# Substitutions in a minibinder against a CENP-V/GFA domain protein

The surface this binder covers combines strands, short helical stretches and loops, with charged side chains lying among hydrophobic ones. It belongs to a CENP-V/GFA domain-containing protein from Onygenales, and the sequence shown may be one domain of that protein.

Target sequence: MTSVPGKCHCGQIEWTVKLADQEKSHILCHCDACKIVNGGEFTLNQVIPEENFKLEKGEPSKYTYKGDSGNPVHCFFCPTCSTHIYHHQTALGPKYIIRTAALAGSKEWPVGAEIYCKDNLKWFPKIAETTFPAAPPS

Starting binder, 64 residues: GAEDEARRLFKAYKEPDSEETRKRLYDLAMRNGISEVKARAFANLMPFFKTAEKAVRLFKKLLQ

A model of the two together, with the target as the first chain:
Amino acid sequence: MTSVPGKCHCGQIEWTVKLADQEKSHILCHCDACKIVNGGEFTLNQVIPEENFKLEKGEPSKYTYKGDSGNPVHCFFCPTCSTHIYHHQTALGPKYIIRTAALAGSKEWPVGAEIYCKDNLKWFPKIAETTFPAAPPS
Amino acid sequence: GAEDEARRLFKAYKEPDSEETRKRLYDLAMRNGISEVKARAFANLMPFFKTAEKAVRLFKKLLQ
């Protein structure tokens, strides 16, 4: 386990995430909510226990919407530069979905899986071998 | 067999959620010849699985 630092684009919010070496990878999410909220073709994610996340500096804002399960999804982001830090999908219990793009060294990490591939834009290529049409089955 | 071990580890992971259990799932996949990238997928996606049978289904797919 190592502590990996993250910083929003403007630098007002800083955090750390404890990750094992095999957790240093991206899960690509193609869901429509991710594309609209973040303004891209997908988001880059890793799932961690809440206790492995530590806010170091600043105060995120929260936006809440209702996920596919009908349960709340709480999105935490920098109110100044709009950088998303993590989402708390309450249906997953005490786990955070960390946005990995802002984590130190994450440019070197592989893509381990793609989820919500049913929402892929028509031209978007397959990136990972392991794919799911929606969230992995529970 | 390896499938029975995956089932047992998944049950342990869900109840006592820990990095040790994710590491054991990763190591199990690696020991069984699953590529490193797919072993990461197996271990890191376990939070999304609600039953051991669905997790074992992914494990079997990755063994192919």

All structures and changes in binding here are computed by a model, not measured. Each design is made from the parent sequence, meaning the best one so far, and compared with it.

## 1. Phe48Gln

The starting binder has no reliable placement on the target, so the contacts of its Phe48, in helix 3, are unknown. What does glutamine do here?

Prediction: The substitution is expected to hurt and is dropped. The placement stays uncertain, so contacts cannot explain the result, though losing a hydrophobic ring may matter.

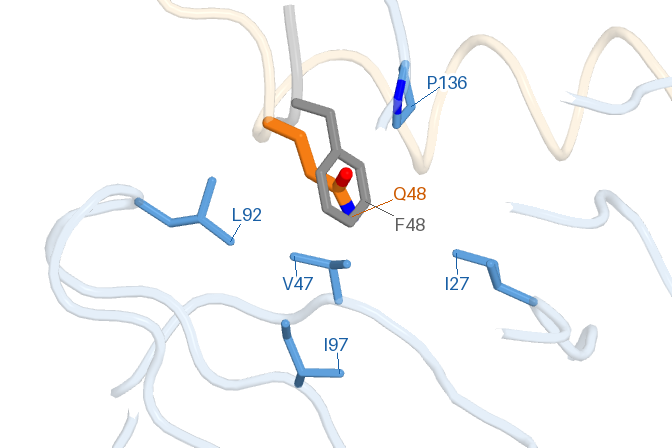
Phe48Gln, with the old side chain gray, the new one orange, and target residues, including Val47, Leu92 and Pro136, blue. The close-ups each come from a single predicted structure, whose polar contacts are dashed; a bond that most other predictions lack is treated as absent in the text.

## 2. Ala41Asn

Binder Ala41, also in helix 3, likewise has no known partners. How does the larger, polar asparagine fare?

Prediction: It is expected to hurt, and alanine stays. Again there is no dependable complex to interpret. Asparagine's low helix propensity is one possible cause.

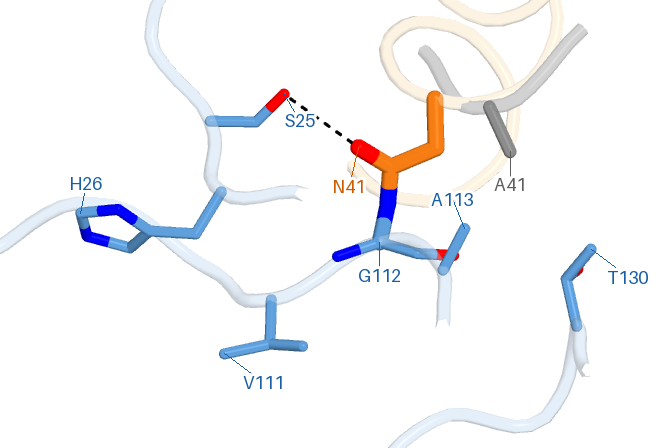
Ala41Asn with target Ser25, Val111, Ala113 and Thr130.

## 3. Glu19Ser

Binder Glu19 lies in helix 2, its contacts also undefined. What follows from a small, neutral serine?

Prediction: Serine is expected to help greatly, and this design becomes the parent sequence. The binder now has a credible placement, although Ser19 only grazes target Met1 and Asn52. The benefit may come from removing a negative charge near target Glu23.

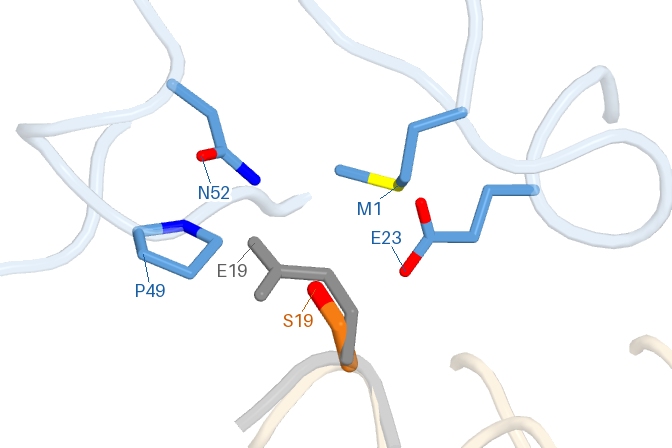
Glu19Ser with target Met1, Glu23, Pro49 and Asn52.

## 4. Arg40Glu

From helix 3, binder Arg40 hydrogen-bonds to the backbone of target Asp21 and Lys24 and rests against Gln22 and Pro110. What if its charge is reversed?

Prediction: The reversal is expected to hurt badly and is discarded. The binder loses its defined placement. Glutamate cannot donate arginine's hydrogen bonds, and target Asp21 probably repels it.

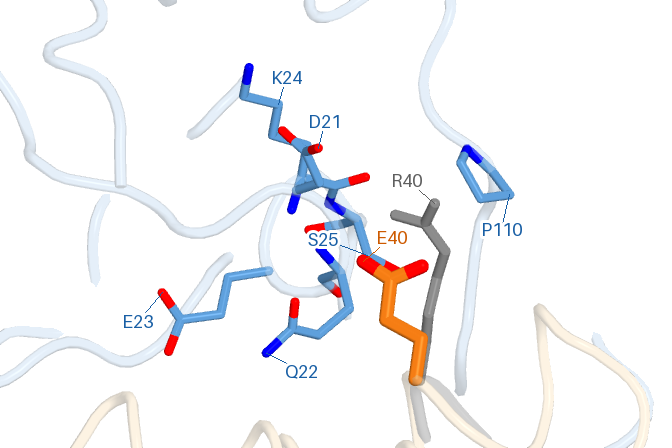
Arg40Glu, overlaid on the parent's pose, with target Asp21, Gln22, Lys24 and Pro110.

## 5. Arg40Met and Lys61Arg

Binder Arg40 still bonds to the backbone of target Asp21 and Lys24, while binder Lys61, in helix 4, just brushes target Thr131. How do methionine at 40 and arginine at 61 compare?

Prediction: Together they are expected to help, and both enter the parent sequence. Met40 gives up the hydrogen bonds but keeps the packing against target Gln22 and Pro110, and Arg61 bonds to the backbone of target Thr131.

Elsewhere, binder Ser19 now lies against target Met1 and hydrogen-bonds to Glu23. At target Lys95, binder Glu15 loses a salt bridge and binder Asp17 trades a backbone hydrogen bond for packing. Neither substitution can be credited alone.

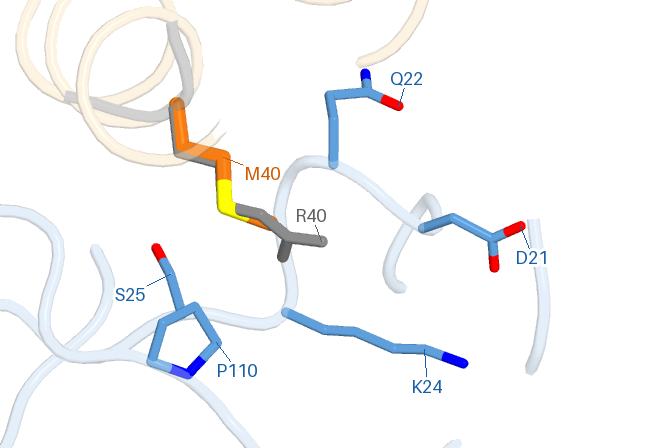
Arg40Met with target Asp21, Gln22, Lys24 and Pro110.

## 6. Asn44His and Pro47Tyr

Binder Asn44 hydrogen-bonds to target Ser25 and the Gln22 backbone, and touches Glu23 and Gln46. Further along helix 3, binder Pro47 sits against target Val47 and Lys95. What happens with histidine at 44 and tyrosine at 47?

Prediction: The pair is expected to hurt severely, so neither is kept. No reliable complex emerges. The aromatic rings may crowd a close fit, but either could be responsible.

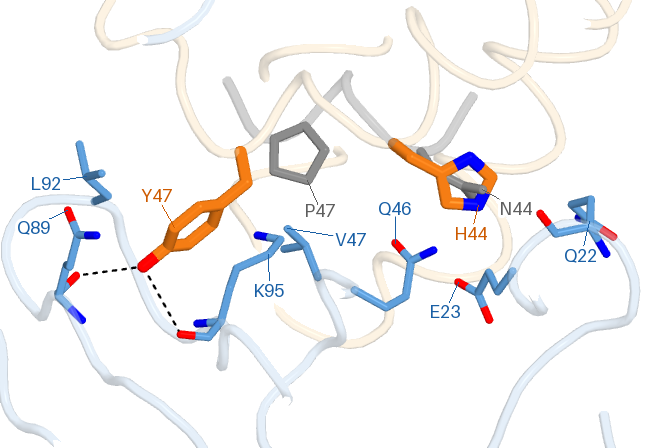
Asn44His and Pro47Tyr with target Gln22, Glu23, Gln46, Val47 and Lys95.

## 7. Asn44Tyr

What if only binder Asn44, with its bonds to target Gln22 and Ser25, is replaced, this time by tyrosine?

Prediction: This is expected to hurt greatly, and asparagine remains. The binder can no longer be placed with confidence, suggesting that the site needs a compact side chain with the amide's hydrogen-bonding geometry.

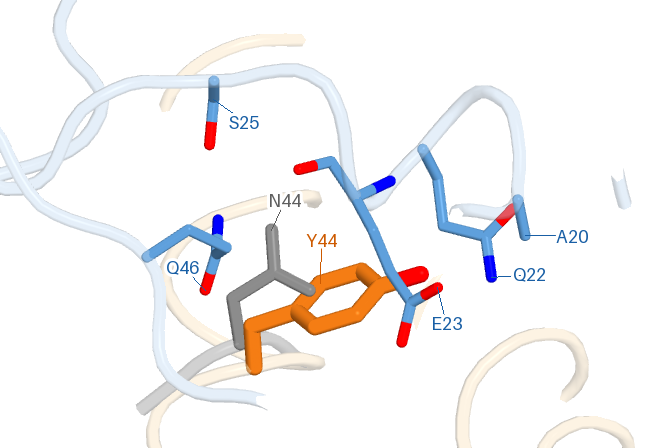
Asn44Tyr, overlaid on the parent's pose, with target Gln22, Glu23, Ser25 and Gln46.

## 8. Lys54Glu

In helix 4, binder Lys54 leans on target Pro137. What is the effect of an acidic replacement?

Prediction: Binding is expected to stay about level, and the parent sequence stands. Glu54 touches the same proline, a contact that probably depends on the side chain's carbons more than its charge.

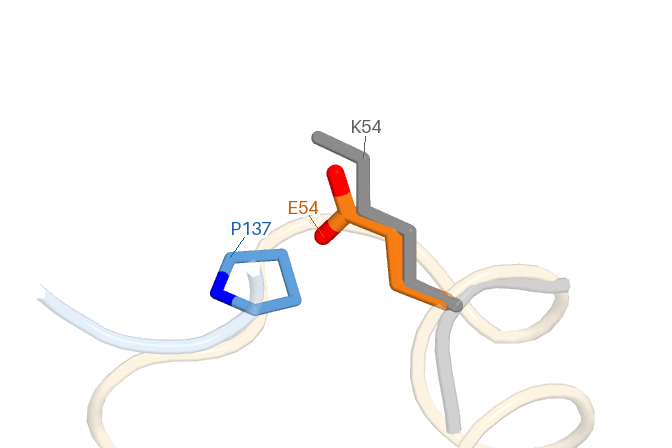
Lys54Glu with target Pro137.

## 9. Lys54Asp

How does the shorter aspartate compare with binder Lys54 against target Pro137?

Prediction: Little change is expected, and lysine is retained. Asp54 still reaches the proline, so length also seems unimportant among these residues.

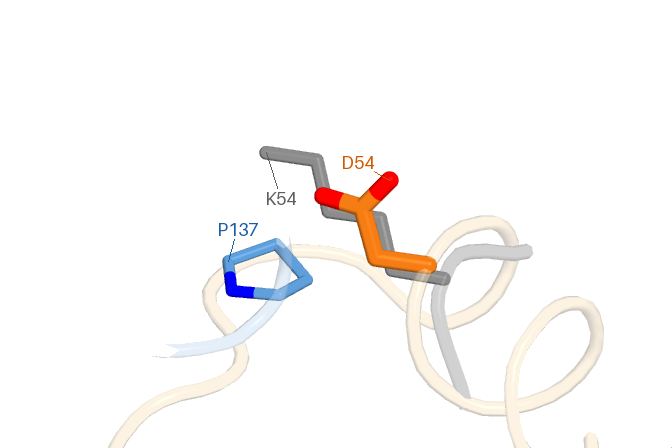
Lys54Asp with target Pro137.

## 10. Met40Val

Binder Met40 lies against target Gln22 and Pro110. What does valine, another hydrophobic residue, do there?

Prediction: Valine is expected to hurt a great deal and is set aside. The binder's placement becomes uncertain. Short, branched and less suited to helices, valine probably cannot mimic the long chains of methionine and arginine.

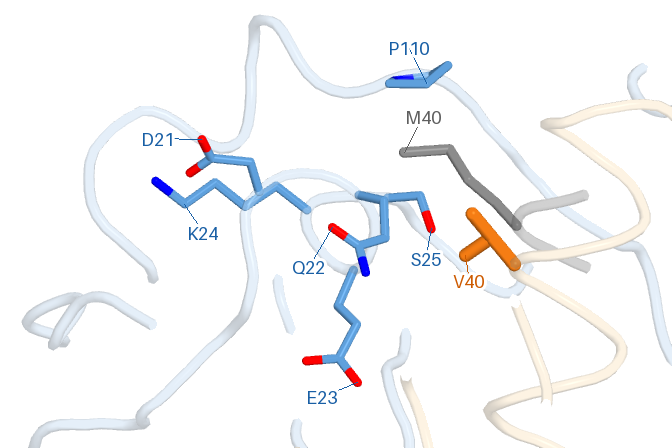
Met40Val with target Asp21, Gln22, Lys24 and Pro110.

## 11. Lys23Leu

Binder Lys23, in helix 2, touches target Gln22. What comes of exchanging it for leucine?

Prediction: The exchange is expected to be roughly neutral and is not adopted. Leu23 meets the same glutamine, which suggests that the positive charge contributes little.

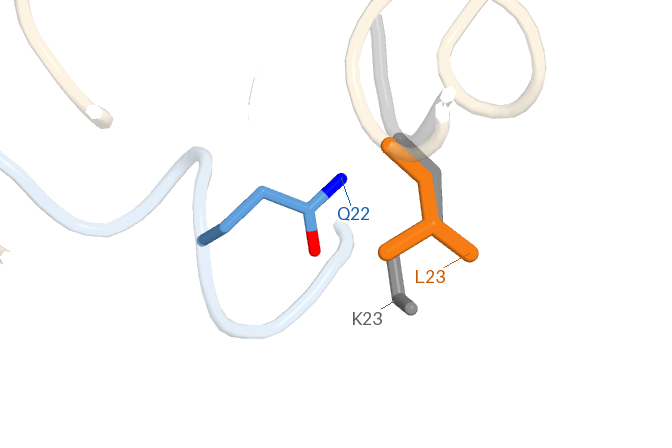
Lys23Leu with target Gln22.

## 12. Pro16Lys

Binder Pro16 sits in the loop before helix 2 and makes no lasting contact with the target. How does lysine fare?

Prediction: It is expected to help substantially, giving a new parent sequence. Lys16 forms a salt bridge with target Glu51. That charge pair seems to outweigh the packing lost between binder Asp17 and target Lys95, and between binder Arg22 and target Glu23.

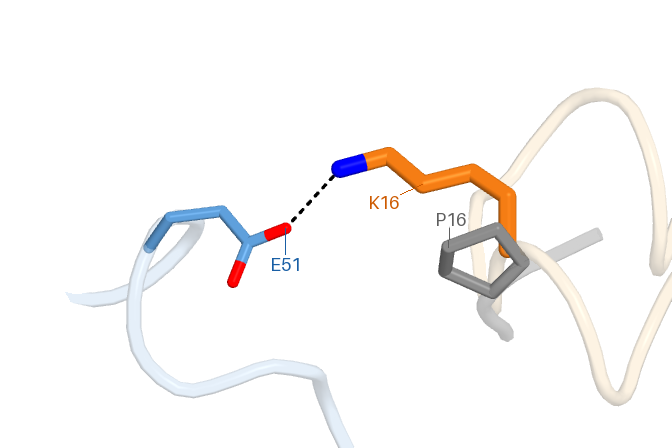
Pro16Lys with target Glu51.

## 13. Lys16Asn and Arg22Tyr

Binder Lys16 pairs with target Glu51. Binder Arg22, in helix 2, forms a salt bridge with target Glu23 and hydrogen-bonds to the Val47 backbone. What if they become asparagine and tyrosine, respectively?

Prediction: These substitutions are expected to hurt sharply, and both are dropped. Asn16 has no consistent partner, Tyr22 merely rests on target Glu23, and binder Pro47 loses touch with target Lys95. The missing salt bridges are a likely cause, though their shares cannot be separated.

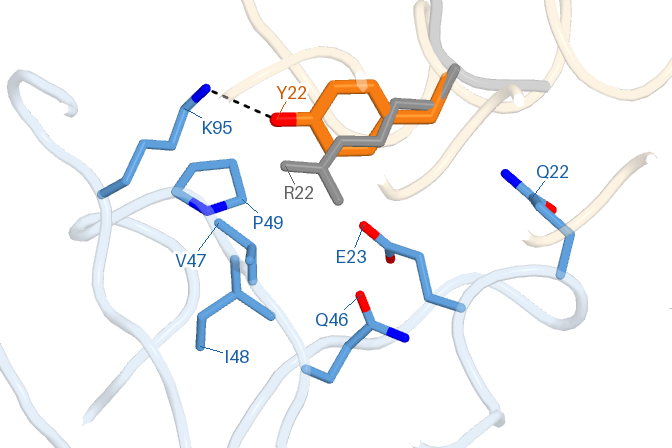
Arg22Tyr with target Glu23, Val47 and Lys95.

## 14. Arg22Gln

With Lys16 in place, what happens when glutamine replaces binder Arg22, the partner of target Glu23 and Val47?

Prediction: Glutamine is expected to hurt, so arginine stays. The new side chain hydrogen-bonds to target Gln22 instead. Binder Tyr13 and Asn44 gain hydrogen bonds to target Lys95 and Gln46, respectively, and binder Leu45 meets target Pro136. These additions apparently cannot replace arginine's charge and reach.

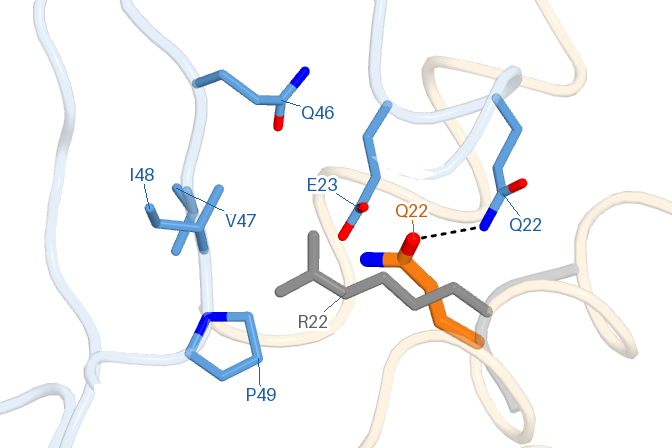
Arg22Gln with target Gln22, Glu23 and Val47.

## 15. Ser19His

Binder Ser19 touches target Met1, hydrogen-bonds to Glu23 and makes a backbone hydrogen bond with Gln22. What does the bulkier histidine do?

Prediction: No clear difference is expected, and serine is kept. His19 retains the Glu23 bond and spreads across target Met1, Lys18, Leu19, Ala20 and Glu23. However, binder Arg22 loses its salt bridge to target Glu23, and binder Asn44 its bond to target Ser25. The gains and losses plausibly cancel.

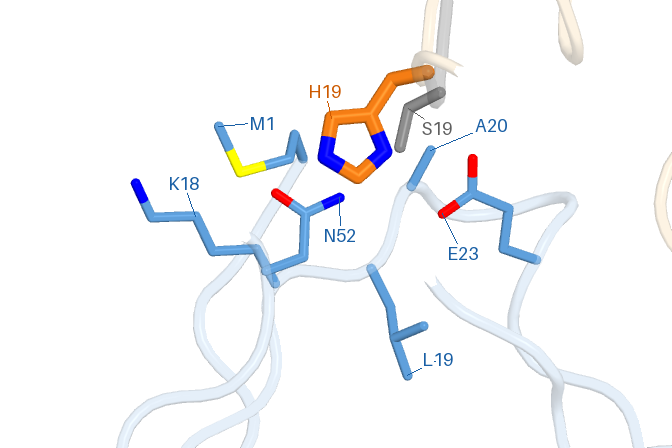
Ser19His with target Met1, Lys18, Leu19, Ala20 and Glu23.

## 16. Asp17Ile

The binder's loop residue Asp17 lies against target Pro49 and forms a salt bridge with Lys95. How does isoleucine compare?

Prediction: Isoleucine is expected to hurt considerably, leaving the parent sequence unchanged. It touches both target residues but cannot pair with the lysine's charge, and binder Ser19 loses its backbone bond with target Gln22. Aspartate may both attract the lysine and help position the start of helix 2.

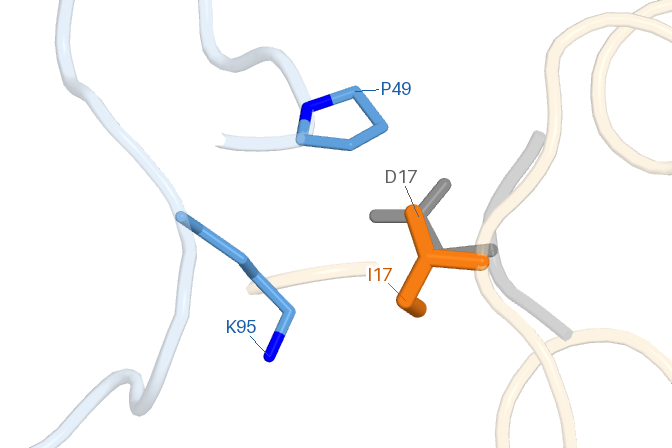
Asp17Ile with target Pro49 and Lys95.

## What the predictions favor

Design 12 is the best overall, carrying Pro16Lys, Glu19Ser, Arg40Met and Lys61Arg. It is predicted to bind far better than the start, with a confidently modelled interface.

Final sequence: GAEDEARRLFKAYKEKDSSETRKRLYDLAMRNGISEVKAMAFANLMPFFKTAEKAVRLFKRLLQ

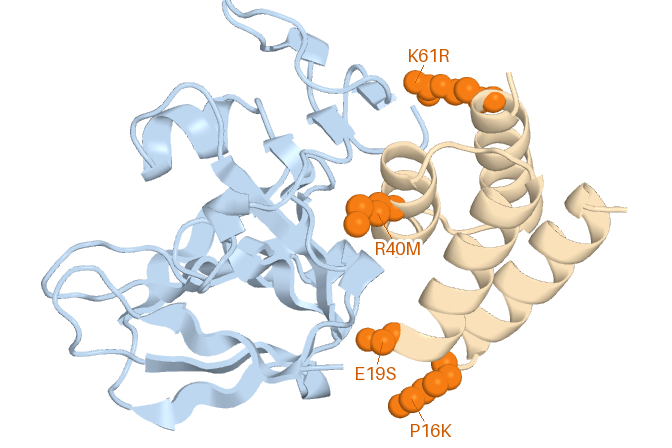
The final complex, with the target pale blue, the binder pale orange and the side chains that differ from the start as orange spheres.

Around the start of helix 2, the predictions favor complementary charges: binder Lys16, Asp17 and Arg22 opposite target Glu51, Lys95 and Glu23, respectively. Position 19 accepts serine or histidine.

In helix 3, they favor a long, unbranched, non-acidic side chain at 40, alanine over asparagine at 41, and a hydrogen-bonding asparagine at 44. Binder Leu45, Pro47, Phe48, Phe49 and Leu58 cover a hydrophobic surface that includes target Ile27, Val47, Leu92, Phe132 and Pro136, although only Phe48 is varied alone. Binder Arg61 adds a bond to the target backbone whose separate value is unknown, while positions 23 and 54 tolerate the substitutions tried.

The predictions argue against glutamate at 19 or 40, valine at 40, tyrosine at 44, glutamine at 48, and giving up the salt bridges at 16, 17 and 22 for uncharged side chains.